The target was a putative transcriptional regulator from Nesterenkonia, with the sequence: MHTIKDLMDSTPMWLRMDSSLTEASCGLTQVGTDALPLCDPDGSYLGIVTYVALERALSSMGDLAYSLRAQHLMTTTTPLVSMSSTVDEALALMATHQVEYLPVVEGGVLRGALTSSAIAAAGTPTTTAELPEARTEAPPALDLSAAPGRPGSRANLEAA

The starting design was a minibinder of 63 residues: SIDEFLSLAYNAVRYAGETGTPEELEAFRERLKKRARKFLKRQGREDLEEEIFETIDGFFKEL

Computed backbone of the complex, before any changes:
Amino acid sequence: MHTIKDLMDSTPMWLRMDSSLTEASCGLTQVGTDALPLCDPDGSYLGIVTYVALERALSSMGDLAYSLRAQHLMTTTTPLVSMSSTVDEALALMATHQVEYLPVVEGGVLRGALTSSAIAAAGTPTTTAELPEARTEAPPALDLSAAPGRPGSRANLEAA
Amino acid sequence: SIDEFLSLAYNAVRYAGETGTPEELEAFRERLKKRARKFLKRQGREDLEEEIFETIDGFFKEL
């Protein structure tokens, strides 16, 4: 039997409020999910930045979006779990909200991150065949190799 | 939405004001207006261009 604590990444990549768009894009690619959490320096959970929010910022503002920081793109409306949550509760939230990444937050502090992939890898009683399909790991519209952090660059917009 | 665009634009101007020279900020203003024009065209709201440009200019006045 696995708990949230057993399955979570206890050292998740997280963004500062002032993290750059390049840092956010790089982190999303590295983790291979559609979201990353934001924290302040004491570990307090602030919100998340999603791949969709990044994509919308680039679509509306083009390369000027690189003047934005994580705090400007974050949302606080996504579901969370705690270490006392069950794996079944986490899977239900993922299915209901159509997400594959849940911040694990305890008393307002980020404790870890749980992904549908991590649950599937552990052989949890709920089969991976019944979970939302894992997202493609590469961000198709946010190719980091071409344009991360460069003002005025719009590399790979056409590839999307 | 237009409101979301303006919120993002405001934050981008504030950040640019912390790090940019006057010449870089002037170039940024013109690029932002050009981008706003494209955005308004996609929204079917080209009628708002003058109002939005005035709003953008106001963001720079606050720096």

The site was a largely helical stretch of the target, where nonpolar A57, M61, L64 and L68 lay among polar S59, S60, S67, R69 and H72. From helix 1 of the binder, F5, L8 and A12 met the nonpolar patch, while N11 and Y15 reached polar neighbors. From helix 2, F28, R31 and L32 gathered around target L64, and R35, F39 and R42 engaged the region of target S59 and S60. Every structure here was modeled, and every verdict on binding was predicted from the modeled interface rather than measured.

The first candidate, R42W, left predicted binding essentially unchanged. Binder R42 had donated a hydrogen bond to the backbone of target S59, whereas tryptophan only grazed that residue. The bond therefore seemed dispensable, and the starting sequence remained the working design.

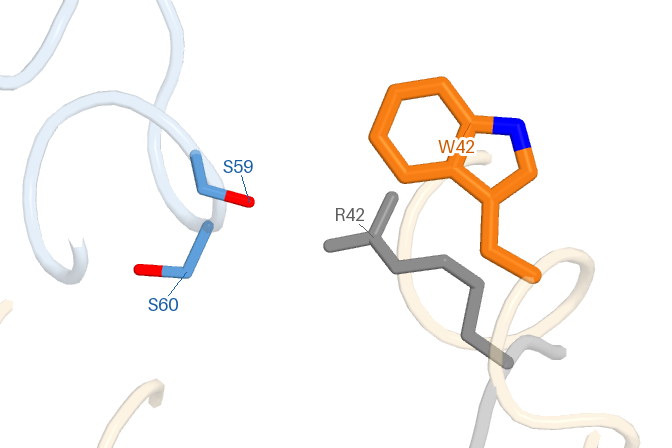
R42W beside target S59 and S60, with the old side chain in gray, the new one in orange and target residues in blue. Here and below, any dashes link polar atoms that lie close in one sampled model; the text follows the consensus of the predictions, so the two can differ.

F5W+L8W+F39L was predicted to impair binding severely. Binder F5 had rested against target S60 and M61, L8 against A57, M61 and L68, and F39 against S60. The mutant could not be placed reliably on the target. Two bulky indoles may have crowded the interface, although their effect could not be separated from the loss of the ring at position 39.

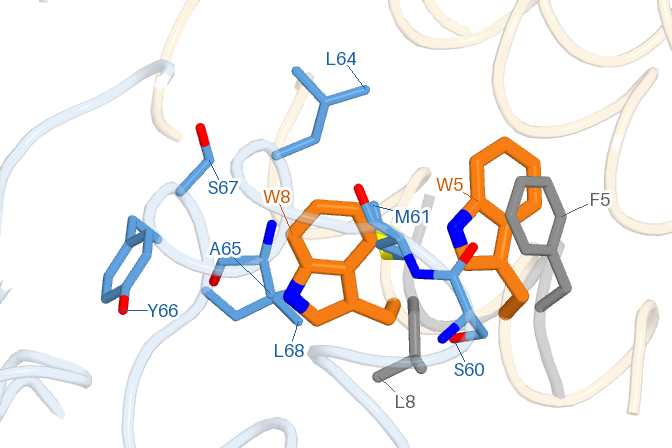
L8W and F5W laid onto the earlier pose, with target S60, M61 and L64 through L68.

With S7T+N11Y, computed binding stayed about level. Binder position 7 made no lasting target contact as either serine or threonine, and Y11 leaned on target H72 as asparagine had. The aromatic ring brought no evident advantage, and the pair was not kept.

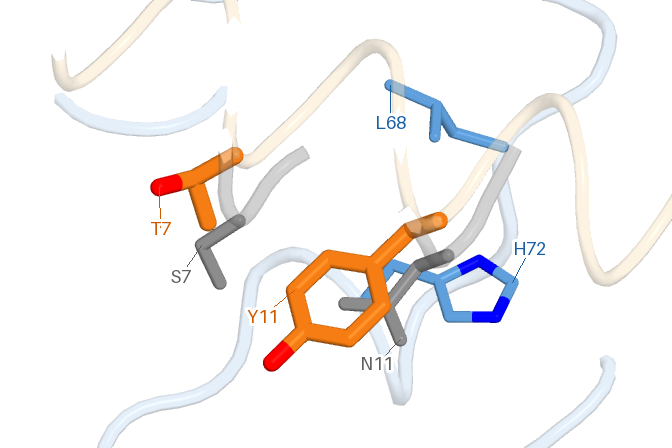
N11Y and S7T, shown with target L68 and H72.

A12G+L32M gave a far poorer predicted binder. Binder A12 had touched target L68 and binder L32 had touched target L64, but no dependable binding mode remained. Glycine removes a methyl group and tends to destabilize helices, while methionine is more flexible than leucine, so either mutation could have loosened the nonpolar packing.

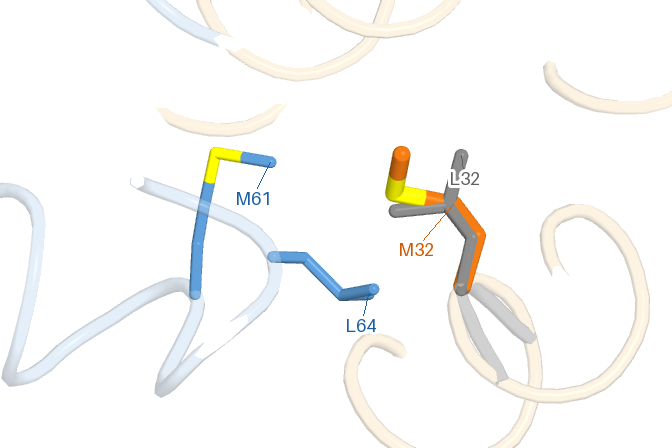
L32M superimposed on the earlier pose, near target M61 and L64.

S7T+N11Y+G20A made no appreciable difference to predicted binding. Binder Y11 again lay against target H72, and neither position 7 nor loop position 20 held a steady target contact before or after. Alanine was apparently tolerated in the loop, but the working design stayed as it was.

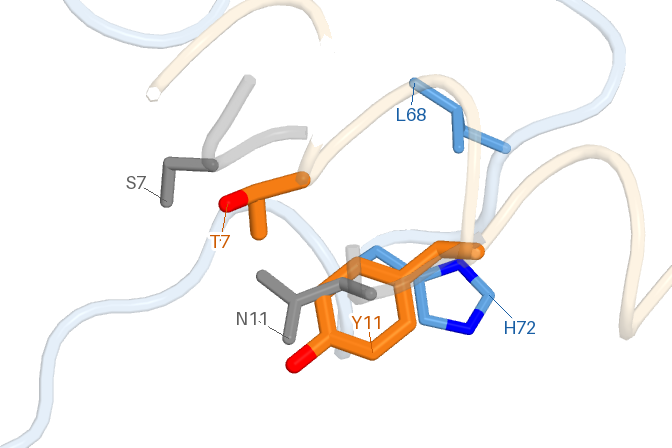
N11Y and S7T in the triple mutant, with target L68 and H72.

For F5Y+L8H, computed binding went down sharply. Both original side chains had helped cover target M61, and with their replacements the binder's placement became uncertain. Each mutation introduced polar atoms, which are costly to bury without hydrogen-bond partners. That offered a plausible explanation without identifying which mutation mattered more.

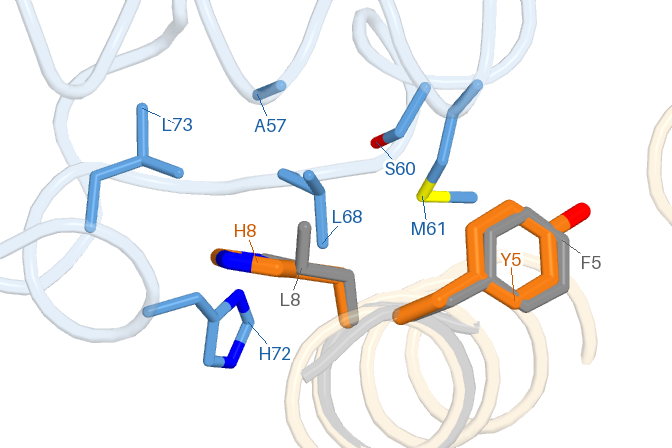
L8H and F5Y laid onto the earlier pose, with target A57, S60, M61, L68, H72 and L73.

L8E alone was predicted to diminish binding greatly. Where leucine had nestled among target A57, M61 and L68, glutamate yielded no convincing complex. This single mutation isolated binder position 8 as sensitive, probably because a carboxylate would have to shed water to enter a nonpolar patch that offered little in return.

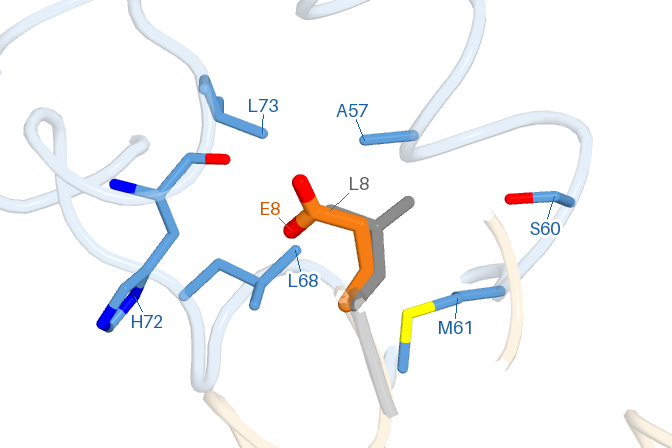
L8E superimposed on the earlier pose, amid target residues including A57, M61 and L68.

F39Y was neither a better nor a poorer predicted binder, and it was not adopted. Both rings lay against target S60. The added hydroxyl seemed to be accommodated at this polar part of the site without finding a useful new partner.

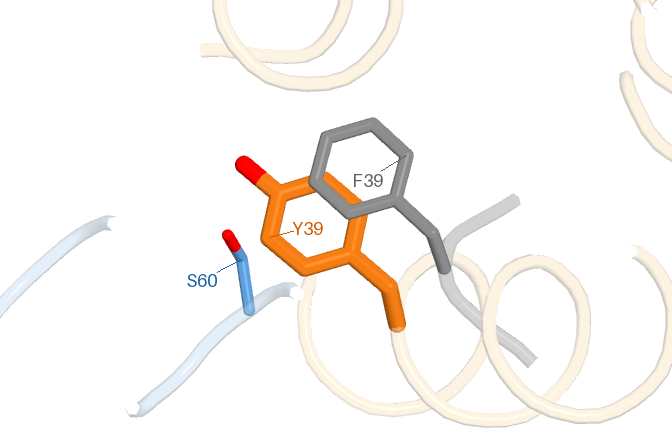
F39Y next to target S60.

The candidate F5M+L32Q was predicted to impair binding heavily. It replaced the binder ring that had covered target S60 and M61 and put an amide where leucine had met target L64, after which no trustworthy arrangement emerged. Lost aromatic packing, misplaced polarity or both may have been responsible.

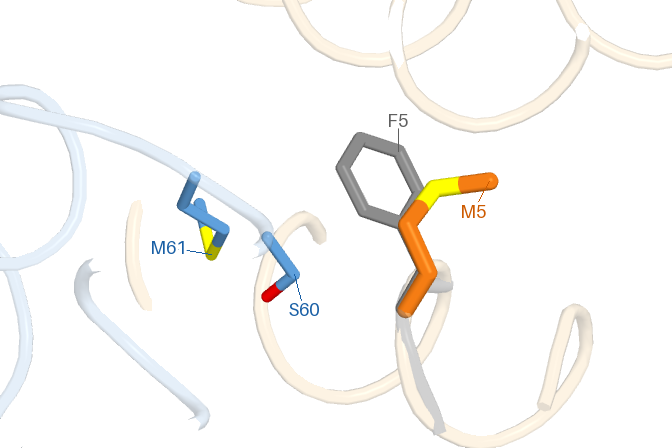
F5M laid onto the earlier pose, beside target S60 and M61.

A9S+A16V+R35Q was predicted to improve binding and became the working design. Binder S9 only brushed target M61, as alanine had, while V16 gained a faint contact with target S67. Binder R35 had hydrogen-bonded to the backbones of target S59 and S60. Q35 kept only the bond to S60, but still lay against target M61 and L64. A shorter, neutral side chain may have suited those nonpolar neighbors, although none of the three mutations could be credited individually.

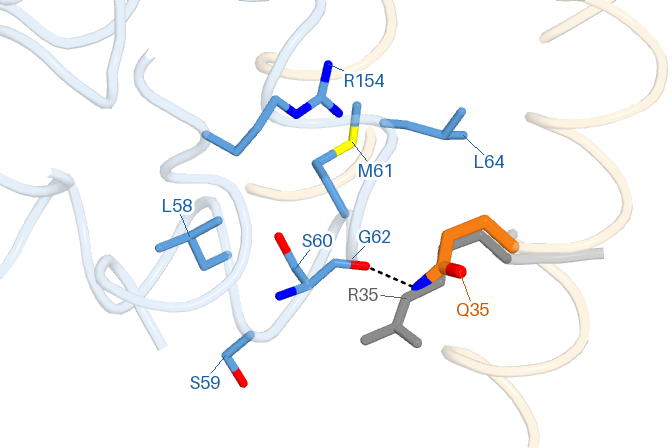
R35Q with target L58 through G62, L64 and R154.

Introduced into this new background, L32R made a poorer predicted binder. Leucine had sat against target L64, but the binder now adopted a different pose, in which arginine contacted and hydrogen-bonded to target T29 and Y51. The charge was probably ill suited to the original nonpolar setting, and new hydrogen bonds elsewhere did not make up the loss.

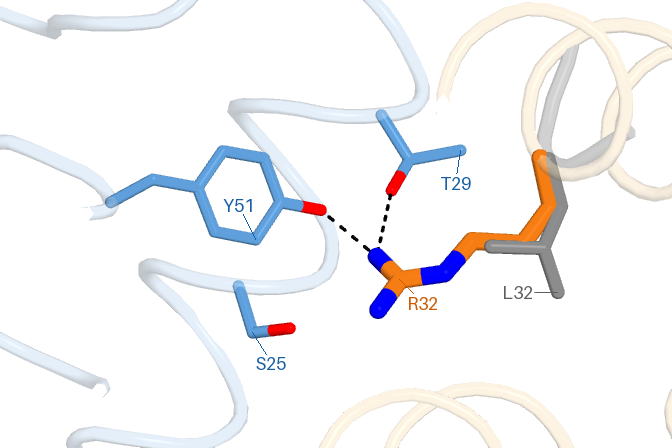
L32R with the old binder laid onto the new pose, near target S25, T29 and Y51.

N11V had little effect on computed binding and was not retained. Valine preserved the contact with target H72 and added one with target L68. Together with the tyrosine candidates, this suggested that binder position 11 was permissive, and that an extra contact need not bring a gain.

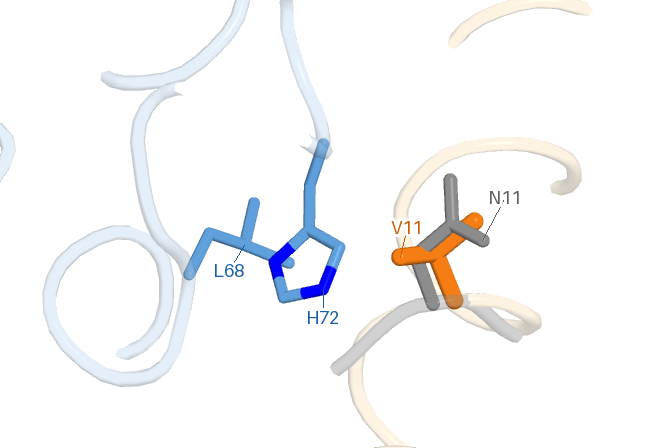
N11V alongside target L68 and H72.

Computed binding went down with Q35N+R42K. Binder N35 retained the hydrogen bond to the target S60 backbone and the contacts with M61 and L64, while K42 lost arginine's bond to target S59 and scarcely reached it. Since R42W had lost that same bond without penalty, the contacts alone did not explain the decline.

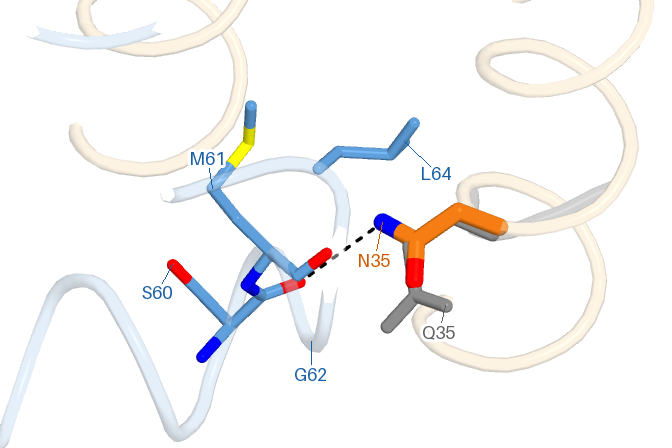
Q35N among target S60, M61, G62 and L64.

L8H+Y15D+Q35L was a much poorer predicted binder, with no well-defined position on the target. The mutations replaced the leucine facing the nonpolar patch, the tyrosine bonded to target R69 and the glutamine bonded to the target S60 backbone. The result fitted the earlier sensitivity of binder position 8, but any of the three could have contributed.

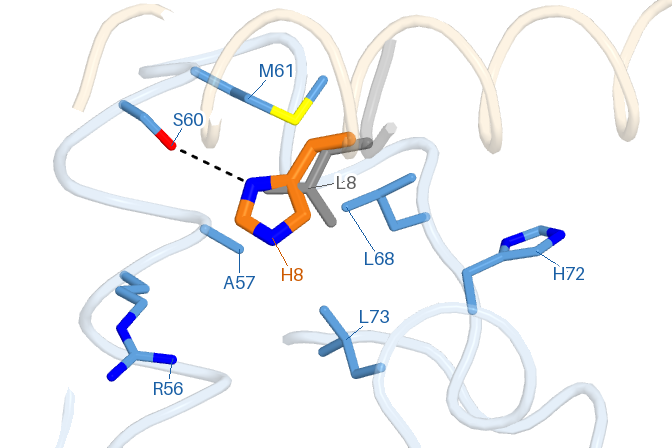
L8H with target R56, A57, S60, M61, L68, H72 and L73.

S7T+A27V was predicted to boost binding, and both mutations entered the working design. Neither position 7 in helix 1 nor position 27 in helix 2 had a persistent target contact before or after, so direct contacts offered no explanation. S7T had appeared in two neutral candidates, but with other mutations and in an older background, which left the source of the gain unresolved.

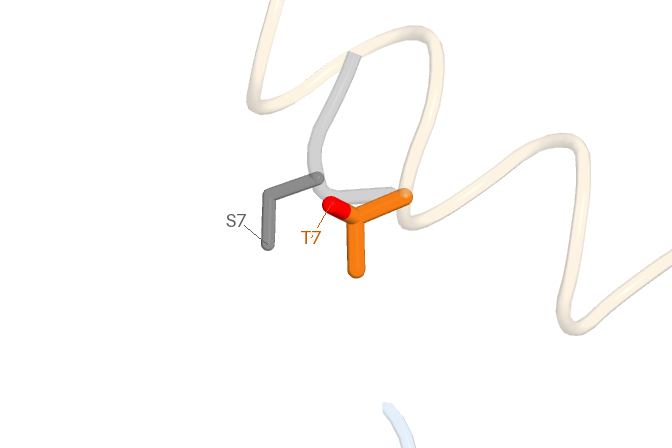
S7T, with no target residue close enough to be drawn.

S9L+N11Q+R42T was predicted to diminish binding. Binder L9 remained only marginally in touch with target M61, and Q11 still met target H72, while T42 lost the bond to the target S59 backbone and made no steady contact. Positions 11 and 42 had each tolerated another substitution, so no single cause stood out.

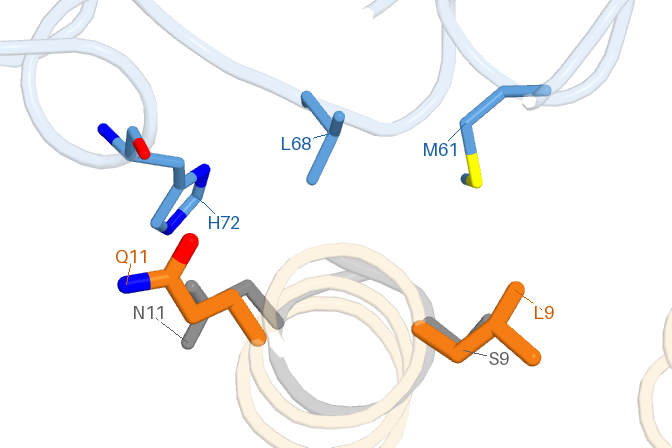
N11Q and S9L, shown with target M61, L68 and H72.

With Y15E, computed binding went up, and the mutation was kept. Tyrosine had lain against target S67 and R69 and hydrogen-bonded to R69. Glutamate instead contacted target R69 and H72 and formed a salt bridge with R69, so charge complementarity was the likely benefit. The related Y15D had been tested only alongside two other mutations and did not contradict this reading. The contrast with L8E showed how much the value of a carboxylate depended on its neighbors.

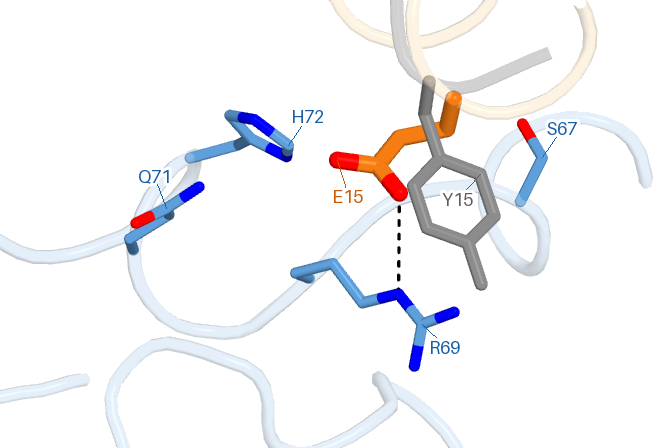
Y15E with target S67, R69, Q71 and H72.

The best design overall carried S7T+A9S+Y15E+A16V+A27V+R35Q and was a far better predicted binder than the start, with a confidently modeled interface. Its sequence was: SIDEFLTLSYNAVREVGETGTPEELEVFRERLKKQARKFLKRQGREDLEEEIFETIDGFFKEL

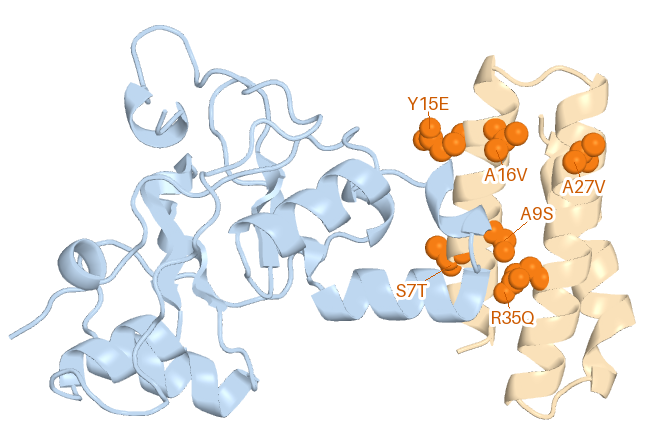
The whole final complex, with the target in pale blue, the binder in pale orange and side chains that differ from the start as orange spheres.

For this target, the predictions favored a nonpolar center, with binder F5, L8 and A12 covering target A57, M61 and L68, and binder F28 and L32 joining R31 around target L64. Around that center they favored matched polar groups: glutamate at binder position 15 opposite target R69, and glutamine at 35, gained with two other mutations, bonded to the target S60 backbone. The unmutated binder E4 also formed a salt bridge with target R56 in the final model. Binder position 11 accepted tyrosine or valine, 39 accepted tyrosine and 42 accepted tryptophan, all without gain. The clearest things to avoid were glutamate at position 8 and arginine at 32. More tentatively, because those mutations came in combinations, the predictions disfavored shortening Q35 and R42 together, glycine at 12, and any change in the size, shape or polarity of F5, L8 and L32.